Substitutions in a three-helix minibinder against an HNH endonuclease

The target is an HNH endonuclease from Candidatus Saccharibacteria.

Target sequence: MMNFKHEDLPYRTLTATDKKCMIPGILECTPDGRLTFDQVVELHESAATAERSWRINEHKSNHHFDECCKEHNKYPNCNYQKAGYHEDKAEWYAYMAELRHKQHDAFMELLRN

Starting binder sequence, the first reference: SDEDIVAELMKIIRELLDIQKKLAEQLYAKGTKDSNDLADSVEKFIARIKGILADIQKNVDNGDDLEDDIDELEIIIKVLIAIIAYLIEQLNQ

Structure prediction before any mutation:
């Protein structure tokens, strides 16, 4: 898991490999009809992992949003580059949170069926 | 402290594993091929979780950073609760 100091991170720190968590490999292995016990365990593990990641990304987005607001409140002494960095990070983490939220929902839908 | 958090989470997990063990015993008592196969799978899953707890205890004993371990233990608890509900549902069939 990435350990942040937000001033030191580029605004696009995650790679295509990190985005692999959205790959529906479990969906490809689900047989027609019934889930085995091991498949039920795997889906619950994946859903729980996605929910945790969703919540972490929400917290990071909220943190960067707050830091952006703090910088703007220093008007007229704002550092606009610092505020822009935080705005970009907040938007990126919000996007990642939404992707993990949808991933969690997809896993839970498979458990329903 | 993080060590105290890990110890408390492990206590909760061991209690949940005891519940799963009792459910596996009920599946064996049912005695069908399907219920015995499911109970075998549950015992294998219990053994896997116990192995993870032992590995985390080594990290505690070594003084390692426990942040990722705490995250893993919290996920395990959610999964164990869900699997208990699933096993209860299977016993009612």
């Amino acid at each position: 898991m990435m350990n942040f100091k937000h001033e030191d991170l580029p605004y696009r720190t995650l790679t295509a490999t990190d985005k692999k968590c959205m790959i529906p490999g479990i969906l490809e292995c689900t047989p027609d009809g019934r889930l085995t016990f091991d498949q039920v365990v795997e889906l619950h593990e994946s859903a729980a992992t996605a929910e945790r990641s969703w919540r972490i990304n929400e917290h990071k987005s909220n943190h960067h949003f707050d830091e952006c607001c703090k910088e703007h409140n220093k008007y007229p002494n704002c550092n606009y580059q610092k505020a822009g960095y935080h705005e970009d990070k907040a938007e990126w983490y919000a996007y990642m949170a939404e992707l993990r939220h949808k991933q969690h929902d997809a896993f839970m839908e498979l458990l329903r069926n | 402290s993080d060590e105290d958090i890990v110890a408390e989470l492990m206590k909760i997990i061991r209690e949940l594993l005891d519940i799963q063990k009792k459910l596996a015993e009920q599946l064996y008592a049912k005695g069908t091929k399907d219920s015995n196969d499911l109970a075998d799978s549950v015992e294998k899953f219990i053994a896997r979780i116990k192995g993870i707890l032992a590995d985390i205890q080594k990290n505690v004993d070594n003084g390692d950073d426990l942040e990722d371990d705490i995250d893993e233990l919290e996920i395990i608890i959610k999964v164990l609760i869900a699997i208990i509900a699933y096993l209860i549902e299977q016993l009612n069939q």

Nothing here was measured at the bench: the structures and the binding outcomes are all computed predictions.

The first mutant carried S41L + V79K. In the reference, binder Ser41 on helix 2 sat against target Phe37, and binder Val79 on helix 3 lay against target His44 and Glu45. The target was predicted to associate less readily with this mutant than with the reference, which stayed in place. The model gave no trustworthy placement for either new side chain. A larger Leu41 may have crowded Phe37, but the pair can't be separated.

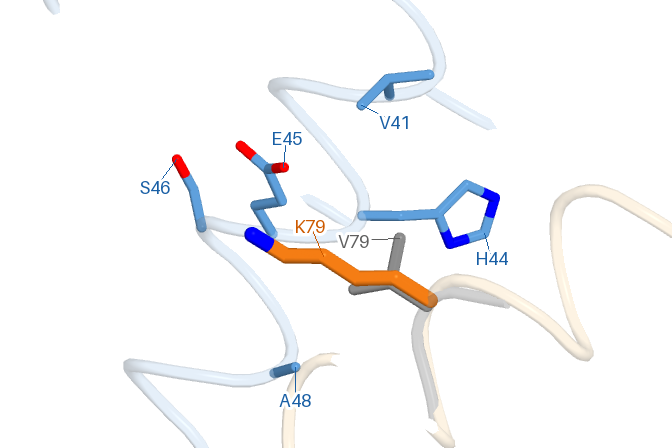
V79K laid onto the earlier design's pose, with the old side chain in gray, the new one in orange and target residues including His44 and Glu45 in blue. Each close-up shows one of several predicted models, with close polar atoms joined by dashes; the discussion ignores those that don't recur across predictions.

Next came F45L. Phe45, on binder helix 2, packed against target Phe37 and Val41. F45L vs. the reference, predicted binding: advantage to the reference, which was kept. The mutant's pose was too uncertain to read contacts from. Leucine is still greasy but has no aromatic ring, so the likely loss is the ring's broad contact with Phe37.

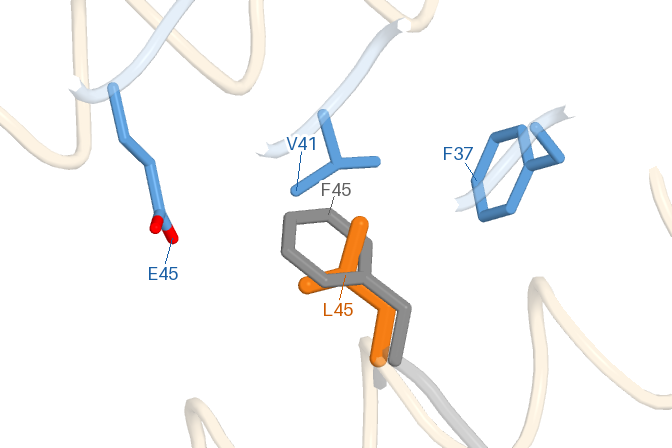
F45L beside target Phe37, Val41 and Glu45.

The same position was then changed to a branched side chain, F45I, again replacing the ring that touched target Phe37 and Val41. Predicted binding dropped, and the reference stayed. Once more the interface was not modelled confidently. Isoleucine is also hydrophobic, so greasiness alone seems not to be enough here; the aromatic ring probably matters.

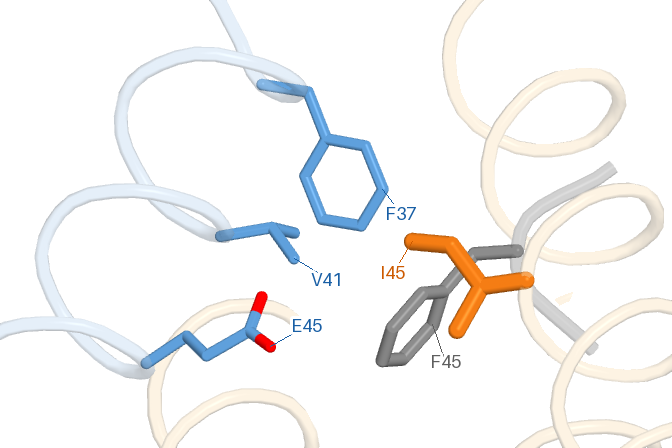
F45I beside target Phe37, Val41 and Glu45.

The next mutant was E74Y + I76T, both on binder helix 3. Glu74 only grazed target Arg52, and Ile76 had no lasting contact with the target. The target was predicted to associate more readily with this mutant, so it became the new reference. Neither Tyr74 nor Thr76 made a steady contact in the model, so the contacts don't explain the gain, and the two substitutions can't be credited separately.

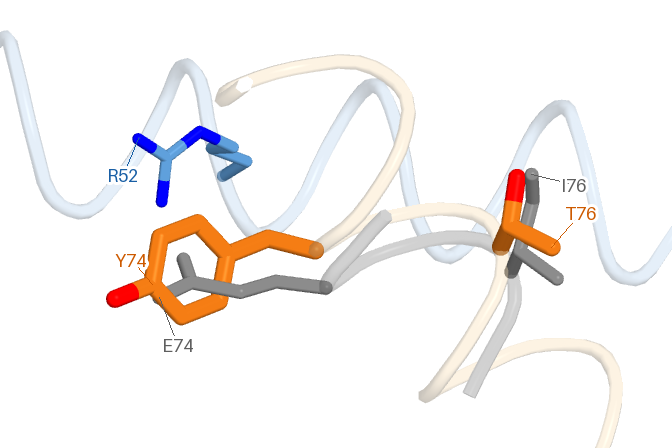
E74Y + I76T near target Arg52.

S41W + I83Y followed. Ser41 touched target Phe37, while Ile83, facing it from helix 3, packed on target Phe37 and Val41. S41W + I83Y vs. the reference, predicted binding: a large advantage to the reference, which was retained. No reliable pose came out for the new residues. Two much bulkier aromatic side chains around Phe37 may simply have been too much to fit, though which one hurt more is unknown.

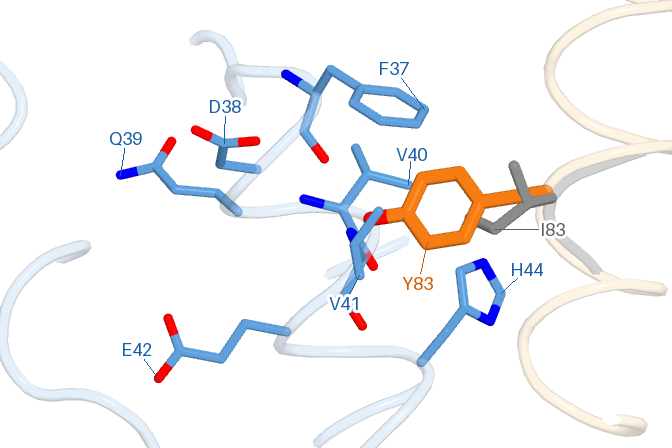
I83Y laid onto the earlier design's pose, near target residues including Phe37, Val40 and Val41.

Then a single substitution, I81K, on binder helix 3. Ile81 made no steady contact with the target. Predicted binding rose, and this mutant became the reference. Lys81 didn't touch the target either, though Ile75 of the binder now packed on target Ala48. A likely reason is that a charged side chain suits a position away from the interface better than a greasy one.

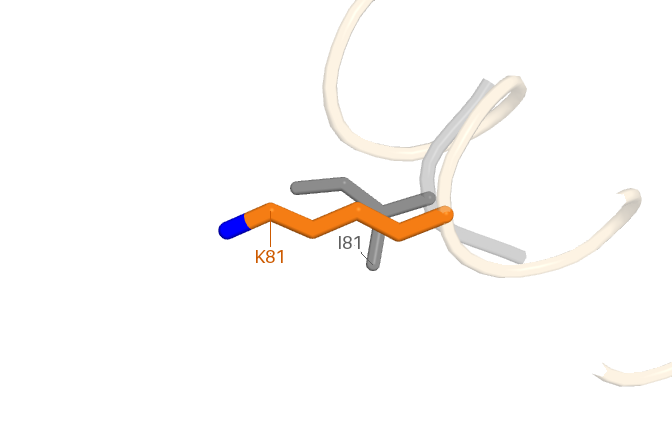
I81K, with no target residue close enough to be drawn.

S41V + V42M went back to helix 2, where Ser41 and Val42 both packed on target Phe37. The target was predicted to associate far less readily with this mutant, and the reference was unchanged. Neither new side chain could be placed with confidence. Both are larger than the ones they replaced, so crowding near Phe37 is a reasonable guess, with the blame unassigned between them.

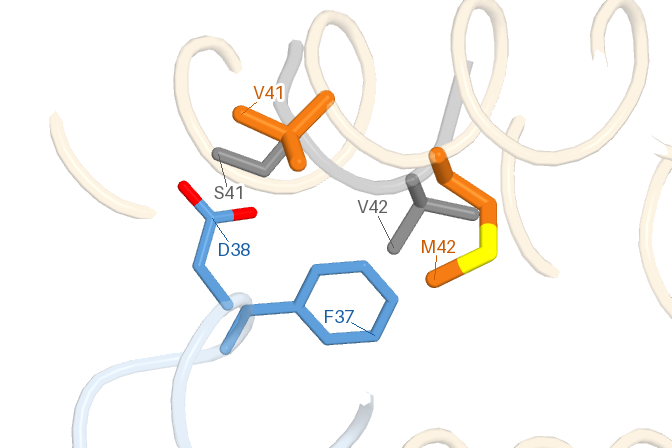
S41V + V42M beside target Phe37 and Asp38.

The next mutant was R48E + Y86H. Arg48 on helix 2 formed a salt bridge with target Glu45, and Tyr86 on helix 3 packed on target Phe37 and Val40. R48E + Y86H vs. the reference, predicted binding: the reference by a wide margin, so it was kept. The new pose was not dependable. R48E sets a negative charge where the target already has one, so repulsion from Glu45 is a likely contributor; the share due to His86 is unknown.

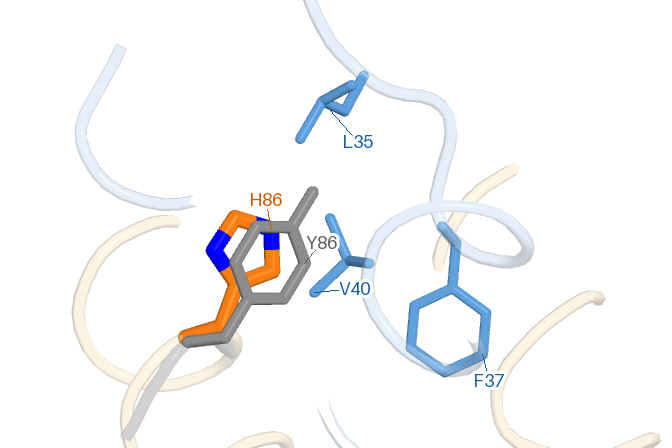
Y86H laid onto the earlier design's pose, near target Leu35, Phe37 and Val40.

A82D was tested alone. Ala82, on helix 3, packed on target His44. Predicted binding stayed about level, and the reference was not replaced. Asp82 still packed on His44 and added a hydrogen bond to it. The extra polar contact probably offset what was lost by burying a charged group, leaving no clear net gain.

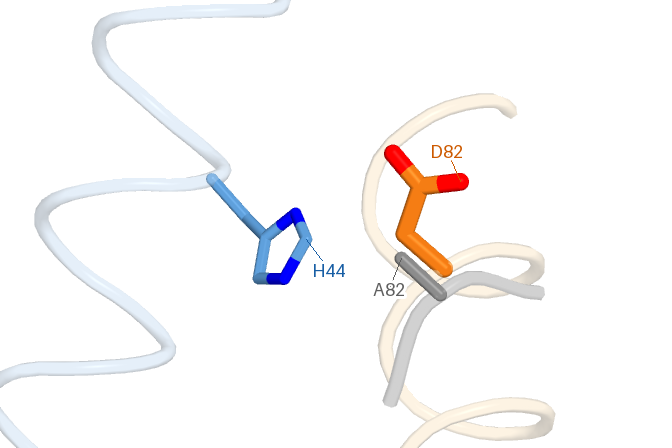
A82D beside target His44.

L38Y + I75L came next. Leu38 on helix 2 packed on target Phe37, and Ile75 on helix 3 touched target Ala48, Thr49 and Arg52. The target was predicted to associate far less readily with this mutant, and the reference stood. Tyr38 kept Phe37, but Leu75 kept only Ala48. Elsewhere, Ile83 picked up Val40 and Leu87 picked up Phe37, while Tyr86 let go of Phe37. The reshuffled contacts around Phe37 and the thinner ones at position 75 may both have cost binding.

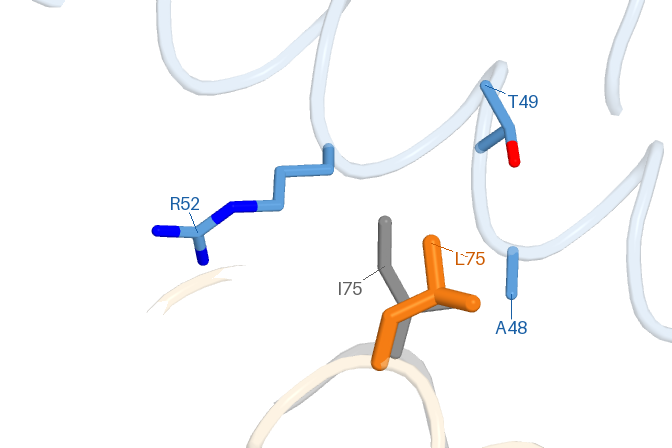
I75L beside target Ala48, Thr49 and Arg52.

I75Q + V79Y changed two helix 3 residues: Ile75, against target Ala48, Thr49 and Arg52, and Val79, against target His44 and Glu45. I75Q + V79Y vs. the reference, predicted binding: a large advantage to the reference, which remained. The model did not settle on a credible pose. Glutamine is polar where Ile75 packed on Ala48, and Tyr79 is much bulkier than valine; either could be at fault.

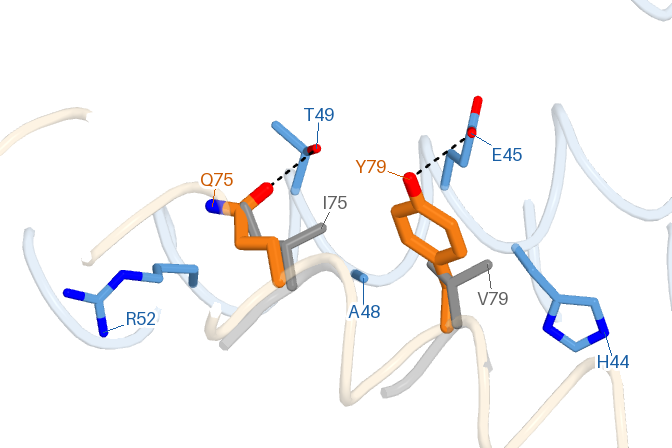
I75Q + V79Y near target residues including His44, Glu45 and Ala48.

In I83M + L87I, Ile83 packed on target Phe37 and Val41, and Leu87, further along helix 3, made only slight contact with Phe37. Predicted binding stayed roughly level, so the reference was kept. Met83 held Phe37 and Val41 and reached Val40 as well, while Ile87 had no lasting contact. Methionine is hydrophobic and flexible, which probably let it fill the same space.

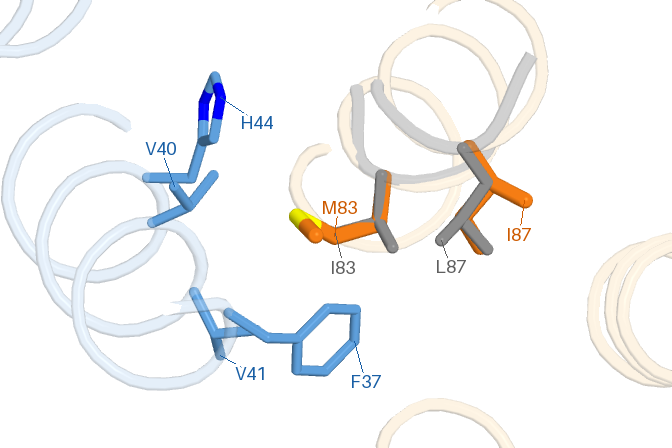
I83M + L87I near target Phe37, Val40, Val41 and His44.

I12E + A47Q followed, with Ile12 on helix 1 and Ala47 on helix 2. Neither touched the target in the reference. The target was predicted to associate more readily with this mutant, which became the new reference. Glu12 and Gln47 made no target contact, so any benefit must be indirect; polar side chains may suit these positions better, but the pair was not split.

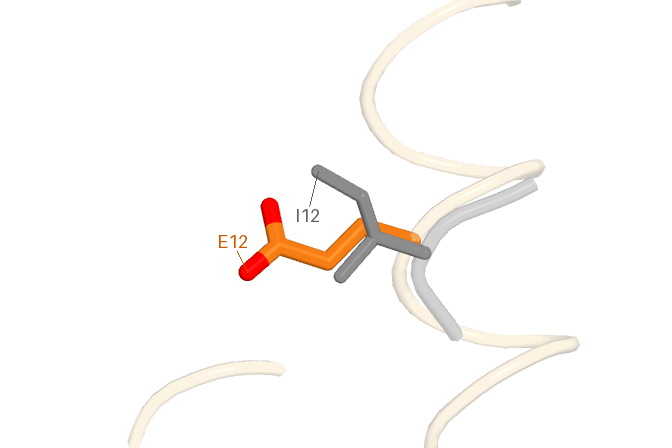
I12E, with no target residue close enough to be drawn.

D65P was a loop substitution, at a binder residue with no target contact. D65P vs. the reference, predicted binding: about a tie, and the reference stayed. Pro65 made no contact either, which fits a position that plays no direct part in the interface.

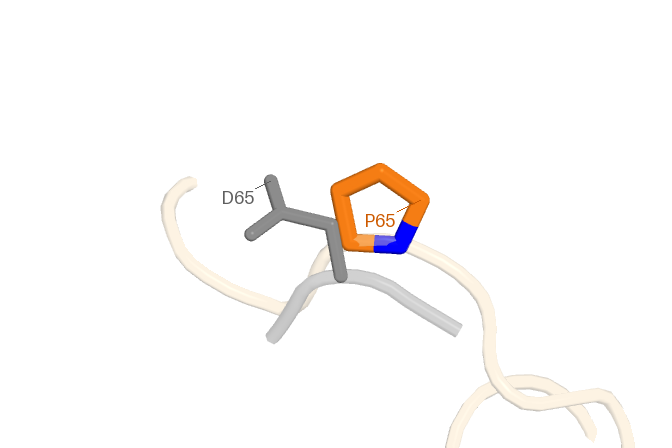
D65P, with no target residue close enough to be drawn.

R48S removed the arginine that formed a salt bridge with target Glu45, this time with nothing else changed. Predicted binding dropped, and the reference was retained. Ser48 had no steady contact with the target. Serine is short and uncharged, so the loss of the salt bridge is the probable reason.

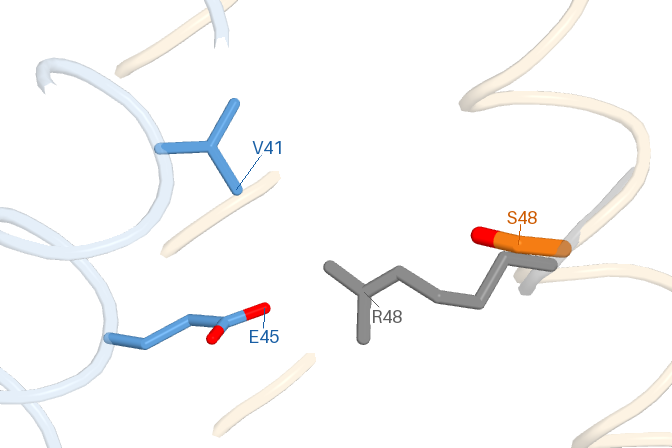
R48S beside target Val41 and Glu45.

F45V + Y86F altered two aromatic residues: Phe45, on target Phe37 and Val41, and Tyr86, on target Phe37 and Val40. The target was predicted to associate less readily with this mutant than with the reference, which held its place. Val45 kept Phe37 but lost Val41, whereas Phe86 kept both of its contacts. The smaller side chain at 45 is the likelier cause, though losing the Tyr86 hydroxyl can't be ruled out.

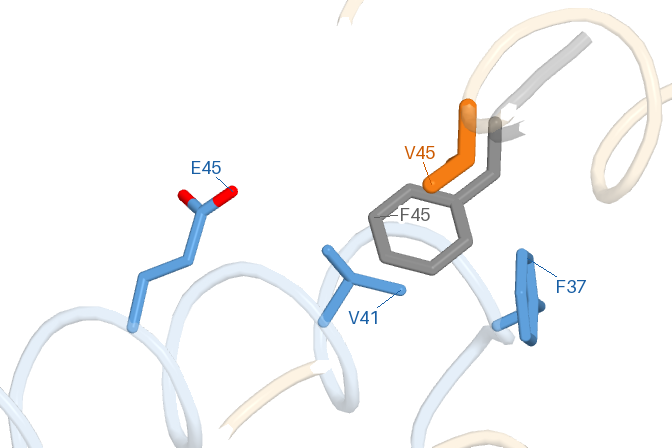
F45V beside target Phe37, Val41 and Glu45.

F45Q put a polar side chain at the same position, replacing the ring against target Phe37 and Val41. F45Q vs. the reference, predicted binding: advantage to the reference, so no change was made. Gln45 still touched both residues. Contact alone evidently wasn't enough; a polar amide is probably a poor substitute for an aromatic ring on this greasy patch.

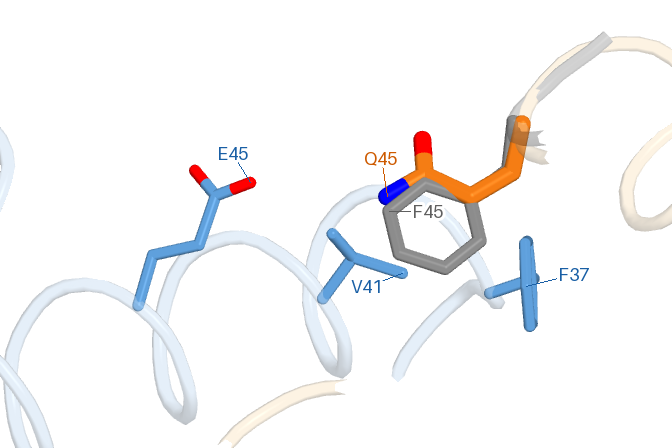
F45Q beside target Phe37, Val41 and Glu45.

I75P + Q93K paired Ile75, packed on target Ala48, Thr49 and Arg52, with Gln93, a loop residue just grazing target Arg34. Predicted binding fell, and the reference stayed. Pro75 kept Ala48 and Arg52 but lost Thr49, and Lys93 had no lasting contact. Proline tends to disrupt helices, so it may be the main problem, but Lys93 would also add positive charge near Arg34.

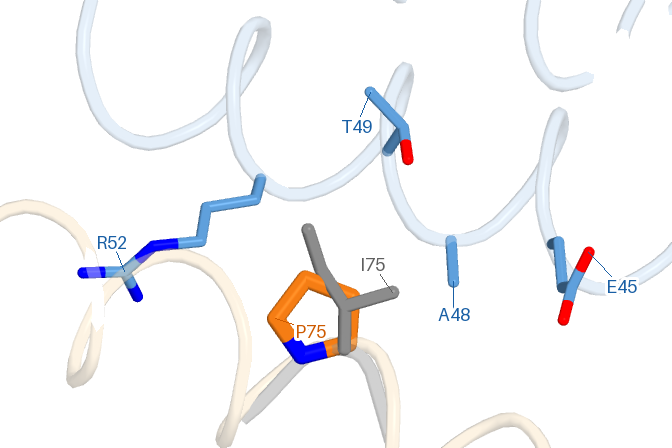
I75P near target Glu45, Ala48, Thr49 and Arg52.

D71F + A82Y changed Asp71, which packed on target Arg52 and formed a salt bridge with it, and Ala82, which packed on target His44. The target was predicted to associate far less readily with this mutant, and the reference was kept. Phe71 still packed on Arg52 but without the salt bridge, Tyr82 stayed on His44, and Ile75 lost Thr49. Losing the charge pair is a likely part of the cost, with the bulk of Tyr82 a possible second part.

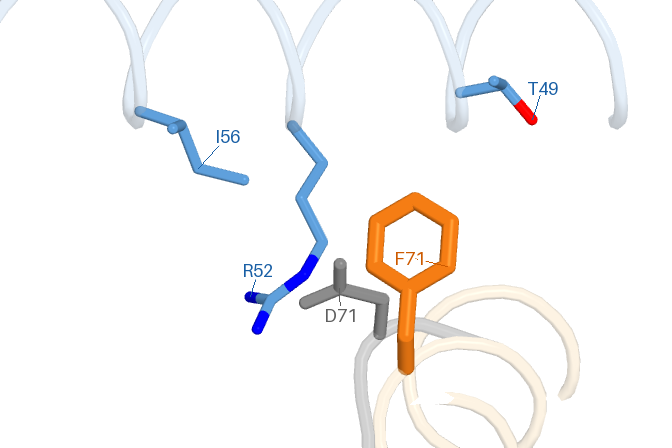
D71F beside target Thr49, Arg52 and Ile56.

The overall best is therefore the I12E + A47Q mutant, which also carries E74Y, I76T and I81K. It was predicted to bind far better than the starting design, with a confidently modelled interface in which Tyr74 now packs on target Arg52.

Final binder sequence: SDEDIVAELMKEIRELLDIQKKLAEQLYAKGTKDSNDLADSVEKFIQRIKGILADIQKNVDNGDDLEDDIDELYITIKVLKAIIAYLIEQLNQ

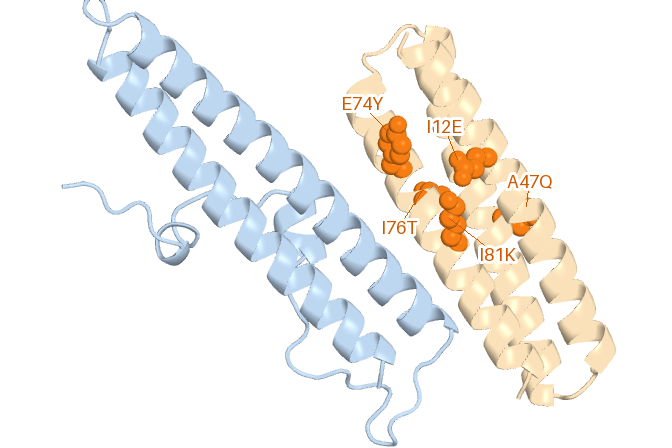
The whole final complex, with the target in pale blue, the binder in pale orange and the side chains that differ from the start as orange spheres.

What the predictions favor for this target is a greasy cluster around Phe37, flanked by matched charges. Position 45 has the clearest evidence: keep phenylalanine, since Leu, Ile and Gln each lost on their own, and Val lost alongside Y86F. Leu38, Ser41, Val42, Ile83 and Tyr86 complete the cluster. At 41, every larger residue tried was in a losing mutant, always with a partner, so keeping it small is sensible but unproven. At 83, methionine looked tolerable and tyrosine did not, again in pairs.

For charge, keep Arg48 opposite target Glu45; removing it alone was enough to lose binding. Asp71 opposite Arg52 looks similar, though it was only tested with A82Y. Lys78 pairs with target Glu51 and was never varied. Keep Ile75 against Ala48, Thr49 and Arg52, and Val79 against His44 and Glu45, because every replacement there lost, if always in company. Position 82 accepts Ala or Asp; a bulky Tyr is doubtful.

Away from the target, polar residues are worth trying in place of exposed greasy ones. I81K gained by itself, while I76T, I12E and A47Q came in winning pairs, so their individual worth remains open.